Designing a nanobody against a bacterial carrier domain-containing protein

The target is a bacterial carrier domain-containing protein, or possibly one domain of it: MKDKIETIILEALNEVLEDNGIDHKLNSEDILFGDKGILDSMDLVNALVEIESRIADEFDKDISIVNEKAFSMKNSPFSNVNRLTEFVSELV

The starting binder is a nanobody (VHH): QVQLQESGGGLVQPGGSLRLSCAASGDISSYLKSGWYRQSPGKQRELVATILSRSRTRHVYSVKGRFTISRENAKNAWYLQMNSLKPEDTGVYYCHALTGSLNFSWGQGTQVTVSS

Predicted starting complex, target first:
């Protein structure tokens, strides 16, 4: 389950990067958002909504990643791929 | 603080149409997400449709082809055109925004009832 979730996350993130002309393949430890992150808020939100959609299709379960609680967490779930994978895995 | 106000809800027969409007109190041009959620009795609030940055849109599968989301930045508003309505579309519809400053906002909700 967690490996499949990470695969979905990486595919969605890399698709957003490719659409924006960013030639960088993400791995599980790359910094996504915030200080030195590769994504701005616009691309982050686009990617997160895509992840919600792909998770719903794969697991037949509606999850909410883009919400006020997630964006206000002290230890951000969006800082890197590992953190995001852990956060999404807890929602599934 | 951004204020959102829905309008256009009501009672309609199956197969009918409604158009929901969301009016924002401020400039929406930088919004990261402008959308619609709905909540049926006893259920969790769920996404219906959203407009994202770079002209991307997302509709949940159950409404794809029947509902269309649109946005008018000049009027600080976005809309949900609902066609071919079904009883399962019944619920309270909320407009929702995520601003460029990462602030979340919700409207008060408008009732949509699809019943013969």
């Amino acid at each position: 389950m967690k490996d499949k979730i990470e695969t979905i996350i990486l595919e969605a993130l890399n698709e957003v990067l490719e659409d924006n002309g960013i030639d960088h393949k993400l791995n599980s430890e790359d910094i996504l958002f915030g200080d030195k992150g590769i994504l701005d808020s616009m691309d982050l939100v686009n990617a997160l909504v895509e992840i919600e959609s792909r998770i719903a299709d794969e697991f037949d379960k509606d999850i909410s990643i883009v919400n006020e609680k997630a964006f206000s967490m002290k230890n951000s779930p969006f800082s890197n791929v590992n953190r995001l994978t852990e956060f999404v895995s807890e929602l599934v | 603080q951004v204020q959102l106000q829905e309008s256009g809800g009501g009672l309609v027969q199956p197969g009918g149409s409604l158009r929901l409007s969301c009016a924002a109190s401020g400039d929406i041009s930088s919004y990261l997400k402008s959308g619609w959620y709905r909540q049926s009795p006893g259920k969790q609030r769920e996404l219906v449709a959203t407009i994202l940055s770079r002209s991307r849109t997302r509709h949940v599968y159950s409404v794809k082809g029947r509902f269309t989301i649109s946005r008018e930045n000049a009027k600080n508003a976005w809309y949900l055109q609902m066609n071919s309505l079904k009883p399962e579309d019944t619920g309270v519809y909320y407009c929702h925004a995520l601003t460029g400053s990462l602030n979340f906002s919700w409207g008060q909700g408008t009732q949509v009832t699809v019943s013969s």

The site is a largely helical surface where the target's hydrophobic Met42, Val45, Val49, Val66 and Phe71 lie alongside polar Asn46 and many acidic residues, including Asp19, Asp43, Glu50 and Glu52. All structures and outcomes here come from a structure prediction model, not from laboratory measurement.

Each mutant is made from the best design so far, called the reference, and compared with it. Substitutions are always in the binder, whose binding loops are CDR1, CDR2 and CDR3. Numbering is sequential along each chain and follows no antibody scheme.

1. What does Leu102→Gly in CDR3 do? Result: The mutant scores far below the reference. Leu102 rests against the target's Phe71, and with glycine in its place the model cannot dock the binder with confidence. Glycine removes the side chain and loosens the backbone, so either lost hydrophobic contact or a floppier loop could be responsible.

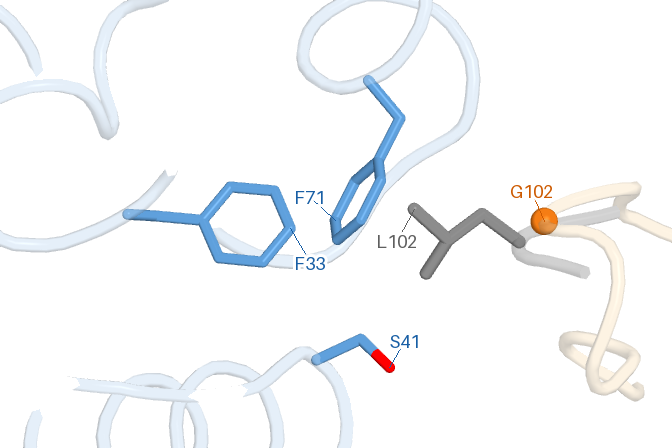
Leu102→Gly near target Phe33, Ser41 and Phe71, with the old side chain in gray, the new residue in orange and the target's residues in blue. Here and below, any dashes link polar atoms that lie close in one sampled model; only those that persist from model to model count as bonds in the text.

2. How do Arg54→Gly and Arg56→Ile fare together in CDR2? Result: The pair scores below the reference. Arg54 forms a salt bridge with target Asp43, hydrogen-bonds to Asn20 and touches Met42, while Arg56 pairs with target Asp19. Neither replacement keeps a consistent contact. Losing positive charge beside an acidic patch is a likely cause, though the cost cannot be divided between the substitutions.

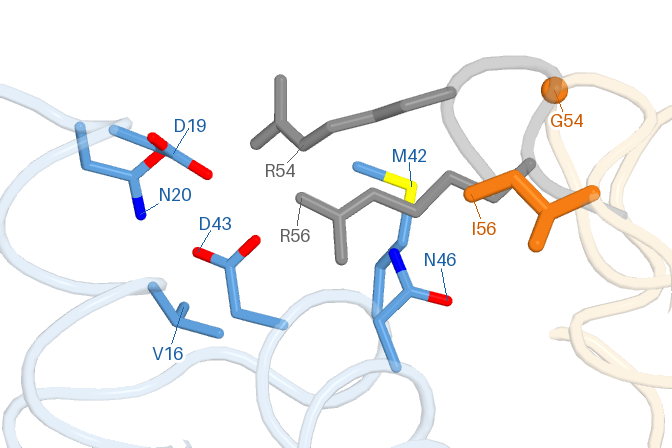
Arg54→Gly and Arg56→Ile, with target Asp19, Asn20, Met42 and Asp43.

3. What happens with Leu52→Asn in CDR2? Result: It scores below the reference. Leucine touches target Asn46 and Val49, whereas asparagine hydrogen-bonds to Asn46 but leaves Val49. Elsewhere, binder Lys33 gains a hydrogen bond to the backbone of target Val66, binder Arg58 shifts from target Val49 to Glu52, and binder Arg56 loses its salt bridge to target Asp19. The new hydrogen bonds apparently do not repay these losses.

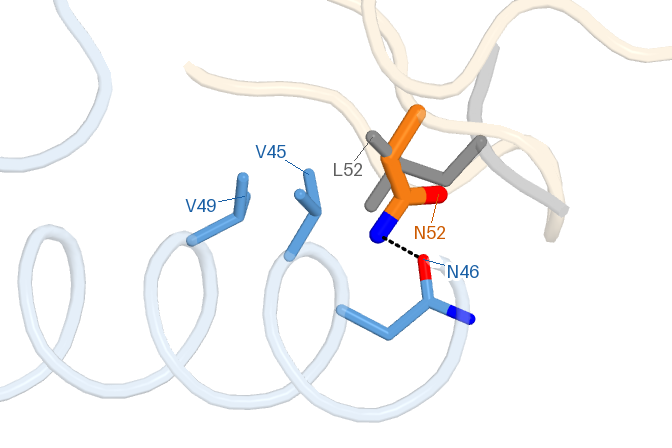
Leu52→Asn beside target Val45, Asn46 and Val49.

4. What is the effect of Leu98→His in CDR3? Result: This mutant falls far below the reference. Leu98 lies against target Val45, and the histidine version has no reliably predicted placement. A rigid, polar ring probably suits this hydrophobic spot less well than leucine does.

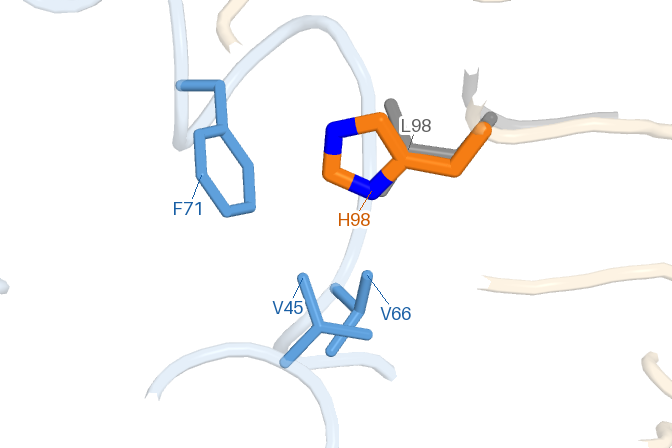
Leu98→His with target Val45, Val66 and Phe71.

5. How does Arg58→Lys in CDR2 compare? Result: It scores above the reference and takes its place. Arginine touches target Val49 and Ser53. Lysine keeps Val49, gives up Ser53 and forms a salt bridge with target Glu50, while binder Arg56 gains contact with target Asn46. Both side chains are positive, so the benefit may come from the easier fit of a smaller one.

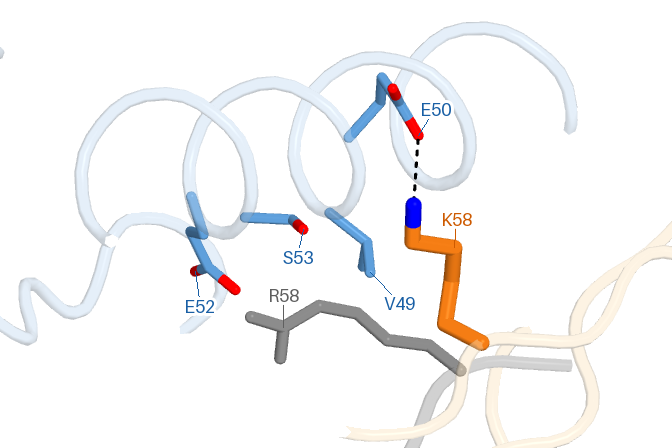
Arg58→Lys among target Val49, Glu50, Glu52 and Ser53.

6. What does Leu52→Thr do in CDR2? Result: The mutant scores about level with the reference and is not carried forward. Threonine keeps leucine's contacts with target Asn46 and Val49 and adds a hydrogen bond to Asn46. Nearby, binder Lys33 moves from target Val49 to Val66, which binder Phe104 stops touching. Retaining Val49 at position 52, perhaps through its methyl group, may be why threonine is tolerated better than asparagine.

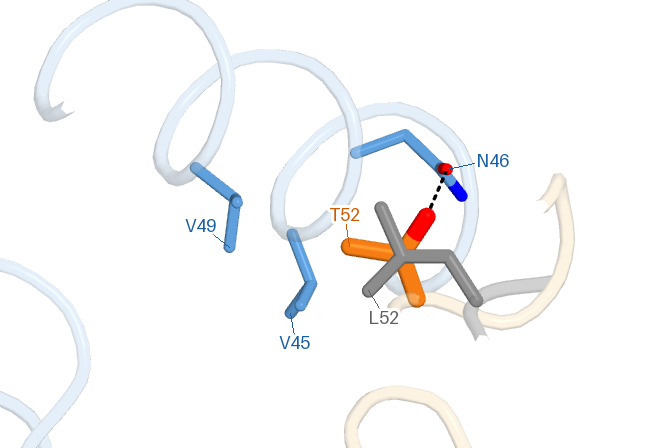
Leu52→Thr beside target Val45, Asn46 and Val49.

7. How does Leu32→Thr in CDR1 fare? Result: Threonine scores below the reference. Both residues touch target Ser41, Met42 and Val45. Binder Gly100 and Leu102 gain contacts with target Ser41, and binder Leu52 loses target Asn46. These changes do not clearly explain the drop, although a smaller, more polar residue may cover the hydrophobic surface less fully.

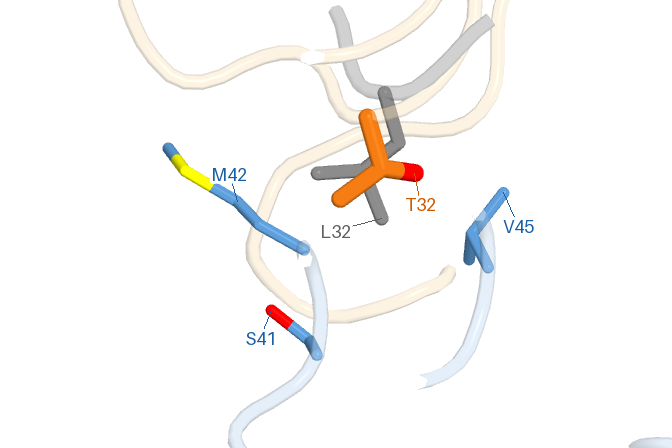
Leu32→Thr with target Ser41, Met42 and Val45.

8. What follows from combining Leu32→Phe in CDR1 with Leu98→Glu in CDR3? Result: The combination scores far below the reference. Both leucines touch target Val45, and Leu32 also meets Ser41 and Met42. The mutant yields no trustworthy model of the complex. Phenylalanine may crowd the patch, and glutamate would bring a charge to a nonpolar surface, but neither effect is isolated.

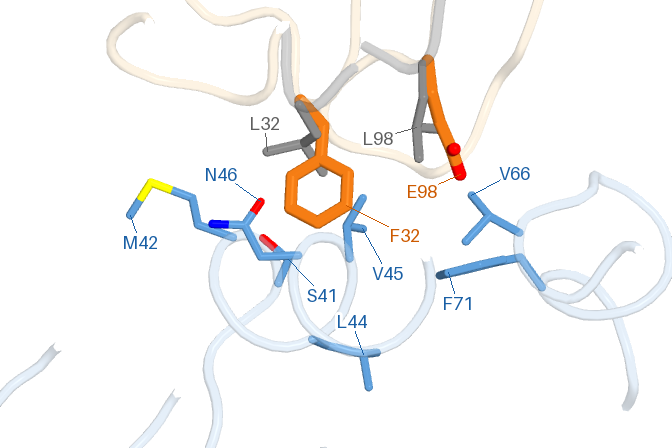
Leu32→Phe and Leu98→Glu laid onto the reference's pose, with target Ser41, Met42, Val45, Val66 and Phe71.

9. What happens with Arg56→Asp in CDR2? Result: It lands far below the reference. Arg56 makes a salt bridge with target Asp19 and touches Asn46, and after the substitution the binder's position becomes uncertain. Aspartate is shorter and oppositely charged, so it plausibly turns attraction to this acidic region into repulsion.

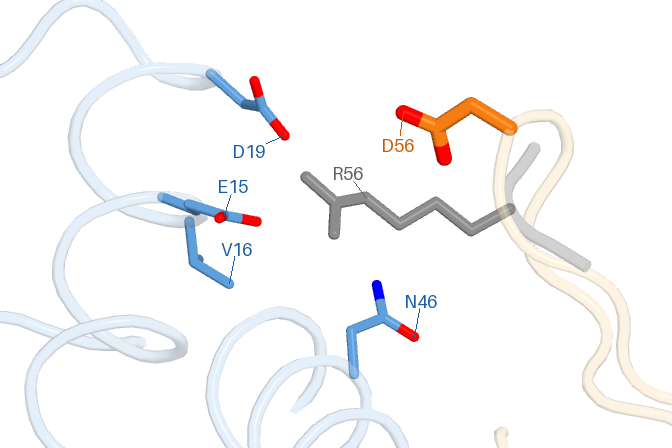
Arg56→Asp near target Glu15, Val16, Asp19 and Asn46.

10. How do Leu32→Ser in CDR1 and Phe104→Ser in CDR3 perform? Result: Together they score far below the reference. Leu32 covers target Ser41, Met42 and Val45, while Phe104 lies along target Val66, Asn67, Glu68 and Phe71. With serines at both positions, the model settles on no dependable arrangement. Lost hydrophobic surface is the likely reason, but this mutant cannot show which loss matters more.

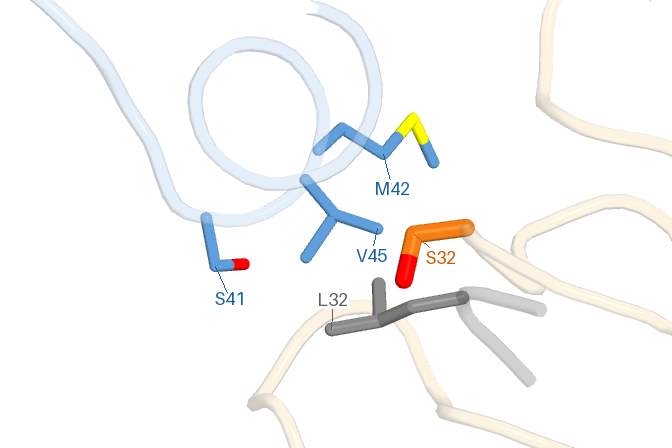
Leu32→Ser with target Ser41, Met42 and Val45.

11. What do Arg54→Lys in CDR2 and Phe104→Asn in CDR3 do together? Result: The mutant scores far below the reference. In the reference, Arg54 touches target Asn20 and forms salt bridges with Asp40 and Asp43, and Phe104 meets the target patch around Phe71. The mutant's docking is too uncertain to yield contacts. Lysine preserves the charge whereas asparagine discards the aromatic ring, which makes position 104 the likelier cause without proving it.

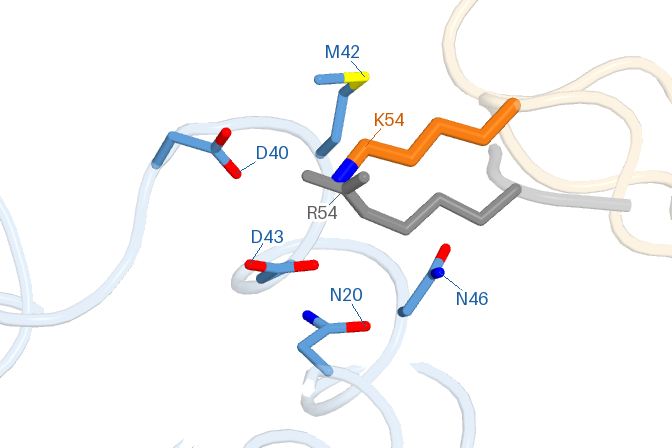
Arg54→Lys laid onto the reference's pose, with target Asn20, Asp40, Met42 and Asp43.

12. What is the effect of Ser53→Met in CDR2? Result: Methionine comes in below the reference. It still touches target Met42, but the hydrogen bond from the backbone of Ser53 to target Asn46 disappears. Binder Arg54 and Arg56 also lose their salt bridges to target Asp43 and Asp19, respectively. The larger side chain seems to displace the loop, disturbing its neighbors.

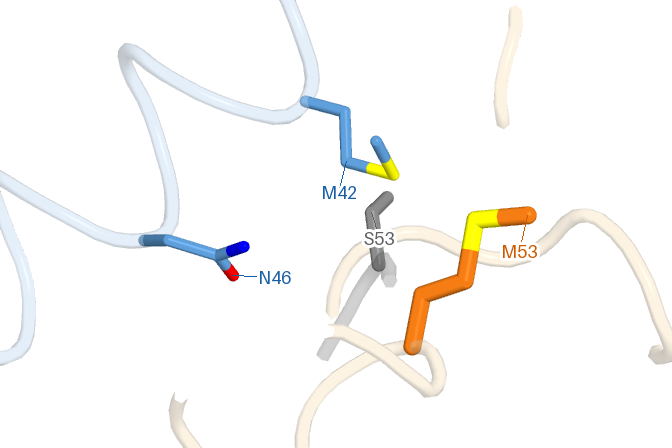
Ser53→Met beside target Met42 and Asn46.

13. How does Phe104→Trp in CDR3 compare? Result: It scores far below the reference. Phenylalanine fits against target Val66, Asn67, Glu68 and Phe71, but with tryptophan no convincing complex emerges. Being aromatic is evidently not enough, and the larger ring system may not fit the space.

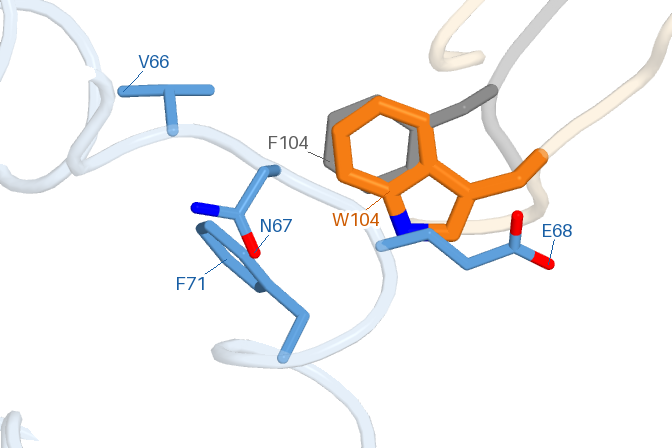
Phe104→Trp with target Val66, Asn67, Glu68 and Phe71.

14. What does Phe104→Ser in CDR3 do alone? Result: Serine puts the mutant far below the reference. The ring that meets target Val66, Asn67, Glu68 and Phe71 is gone, and the binder can no longer be placed reliably. This substitution is enough to produce a large drop like that of mutant 10, so the effect of Leu32→Ser there remains unknown.

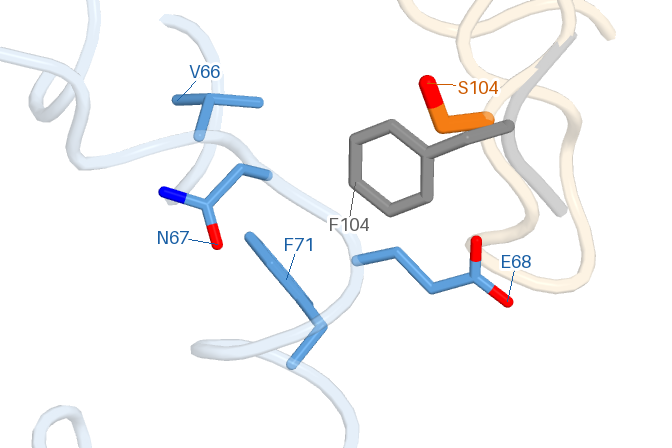
Phe104→Ser laid onto the reference's pose, with target Val66, Asn67, Glu68 and Phe71.

15. What happens when Lys33→Leu in CDR1 accompanies Leu52→Thr in CDR2? Result: The pair scores above the reference, and both substitutions join Lys58 in the new reference. Lys33 touches target Val49, whereas Leu33 reaches Val45 and Val66. Thr52 keeps the contacts with target Asn46 and Val49 and hydrogen-bonds to Asn46. Binder Arg54 gains target Met42 and Asn46, while binder Leu98 and Phe104 lose target Val45 and Val66, respectively. Since Leu52→Thr alone is neutral, the gain points to Leu33, which probably suits the nonpolar valines better than a charged lysine. Whether it needs Thr52 beside it is untested.

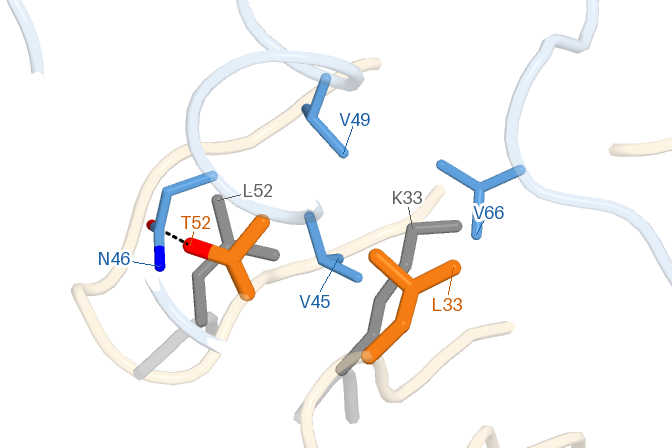
Lys33→Leu and Leu52→Thr, with target Val45, Asn46, Val49 and Val66.

16. How does Thr50→Trp in CDR2 fare? Result: The mutant scores far below the reference. Thr50 only grazes target Val49, and tryptophan makes similarly faint contact with target Glu52 and Val66, so the contacts do not explain the drop. The bulky ring might disturb the binder's own packing.

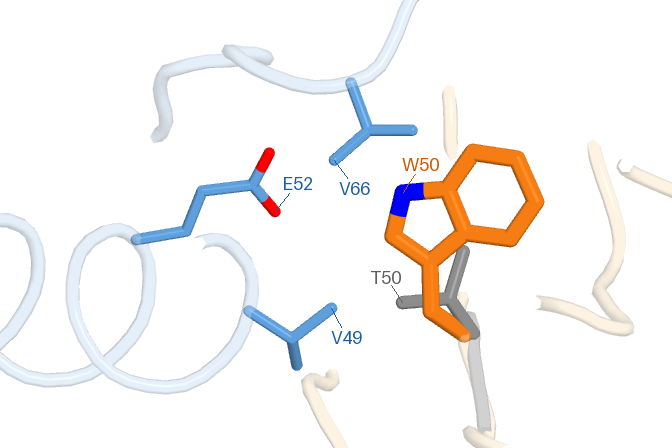
Thr50→Trp near target Val49, Glu52 and Val66.

17. What does Lys58→Asn do in CDR2? Result: Asparagine scores above the reference and is carried forward. In the design it replaces, Lys58 forms a salt bridge with target Glu52 and a hydrogen bond to the backbone of Ile63. Asn58 lies against target Glu52 and hydrogen-bonds to it, and binder Arg56 gains a salt bridge with target Glu15. Position 58 thus appears not to need a charge, and the progression from arginine to lysine to asparagine suggests that a compact polar residue fits better.

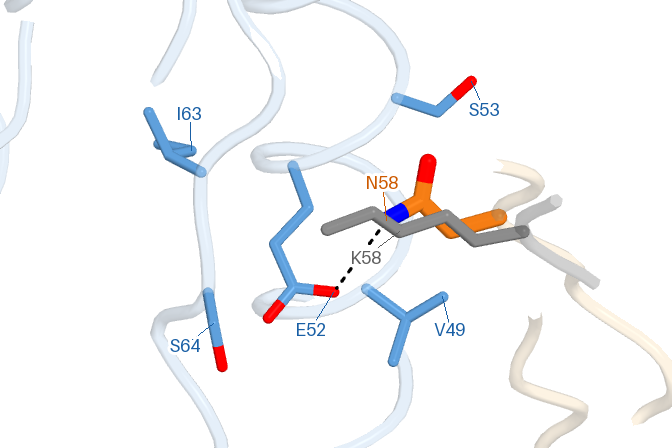
Lys58→Asn among target Val49, Glu52, Ser53, Ile63 and Ser64.

18. How do Leu32→Tyr in CDR1 and Phe104→Tyr in CDR3 perform together? Result: They score far below the reference. Tyr32 retains leucine's contacts with target Ser41, Met42 and Val45. Tyr104 keeps target Asn67 and Glu68 and adds a hydrogen bond to the Asn67 backbone, but loses Phe71. Binder Arg54 also parts from target Met42. Poorer hydrophobic packing may contribute, though this mutant alone cannot separate the substitutions.

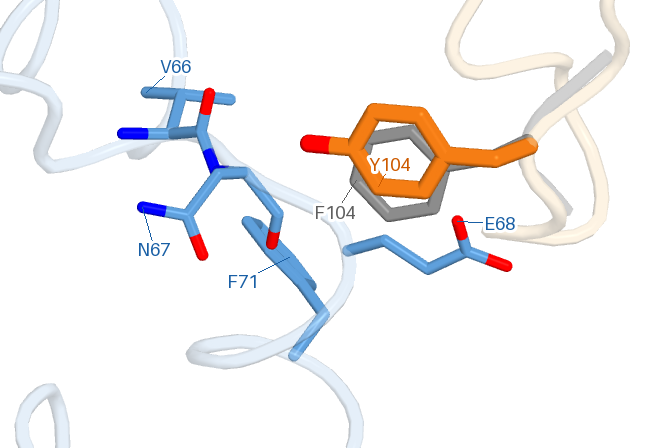
Phe104→Tyr with target Val66, Asn67, Glu68 and Phe71.

19. What is the effect of Phe104→Tyr in CDR3 by itself? Result: It scores below the reference. Again the tyrosine gains a hydrogen bond to the backbone of target Asn67 and loses contact with Phe71, apparently a poor exchange. The drop is smaller than in mutant 18, which implies that Leu32→Tyr adds a cost there despite keeping its target neighbors.

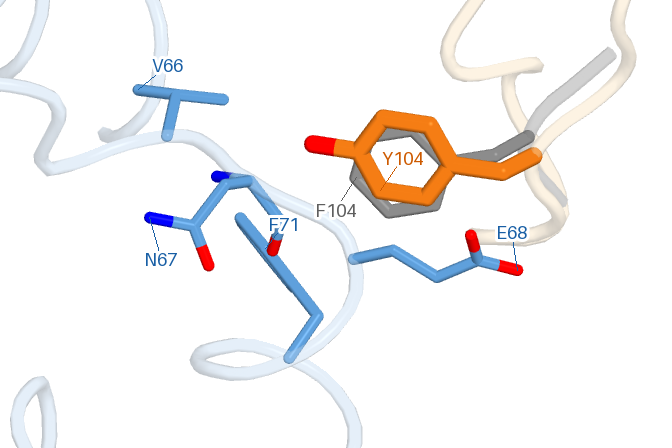
Phe104→Tyr beside target Val66, Asn67, Glu68 and Phe71.

The best design overall is mutant 17, which differs from the start by Lys33→Leu, Leu52→Thr and Arg58→Asn. It scores far above the starting nanobody, and its interface is predicted with confidence.

Final sequence: QVQLQESGGGLVQPGGSLRLSCAASGDISSYLLSGWYRQSPGKQRELVATITSRSRTNHVYSVKGRFTISRENAKNAWYLQMNSLKPEDTGVYYCHALTGSLNFSWGQGTQVTVSS

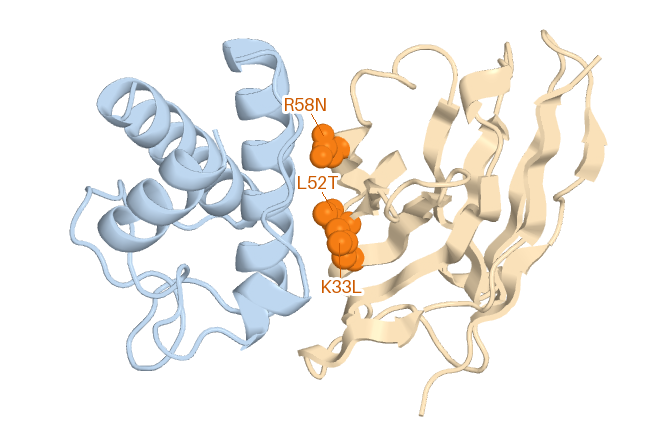
The whole final complex, with the target in pale blue, the binder in pale orange and the side chains that differ from the start as orange spheres.

Against this target, the predictions favor closely fitted hydrophobic side chains in CDR1 and CDR3. Binder Leu32 and Leu33 cover target Met42, Val45 and Val66, while binder Leu98, Leu102 and Phe104 gather around target Phe71. The evidence is fullest at position 104, where phenylalanine outscores serine, tryptophan and even tyrosine.

In CDR2, they favor positive charge at positions 54 and 56, where Arg54 pairs with target Asp43 and Arg56 with target Glu15, Asp19 and Glu50. Position 52 accepts leucine or threonine, both of which reach target Val49. A small serine at 53 suits target Asn46, and a compact, polar asparagine at 58 suits target Glu52. In the binder's framework, Val60 and Tyr61 meet target Asp62 and Lys64 pairs with target Asp57, but no mutant tests their importance.

The predictions disfavor negative charge at binder position 56, added bulk at 50 or 53, glycine at 102, and the polar replacements tried at 32 and 98. They also argue against giving up a hydrophobic contact with target Val49 or Phe71 at position 52 or 104 in exchange for a hydrogen bond.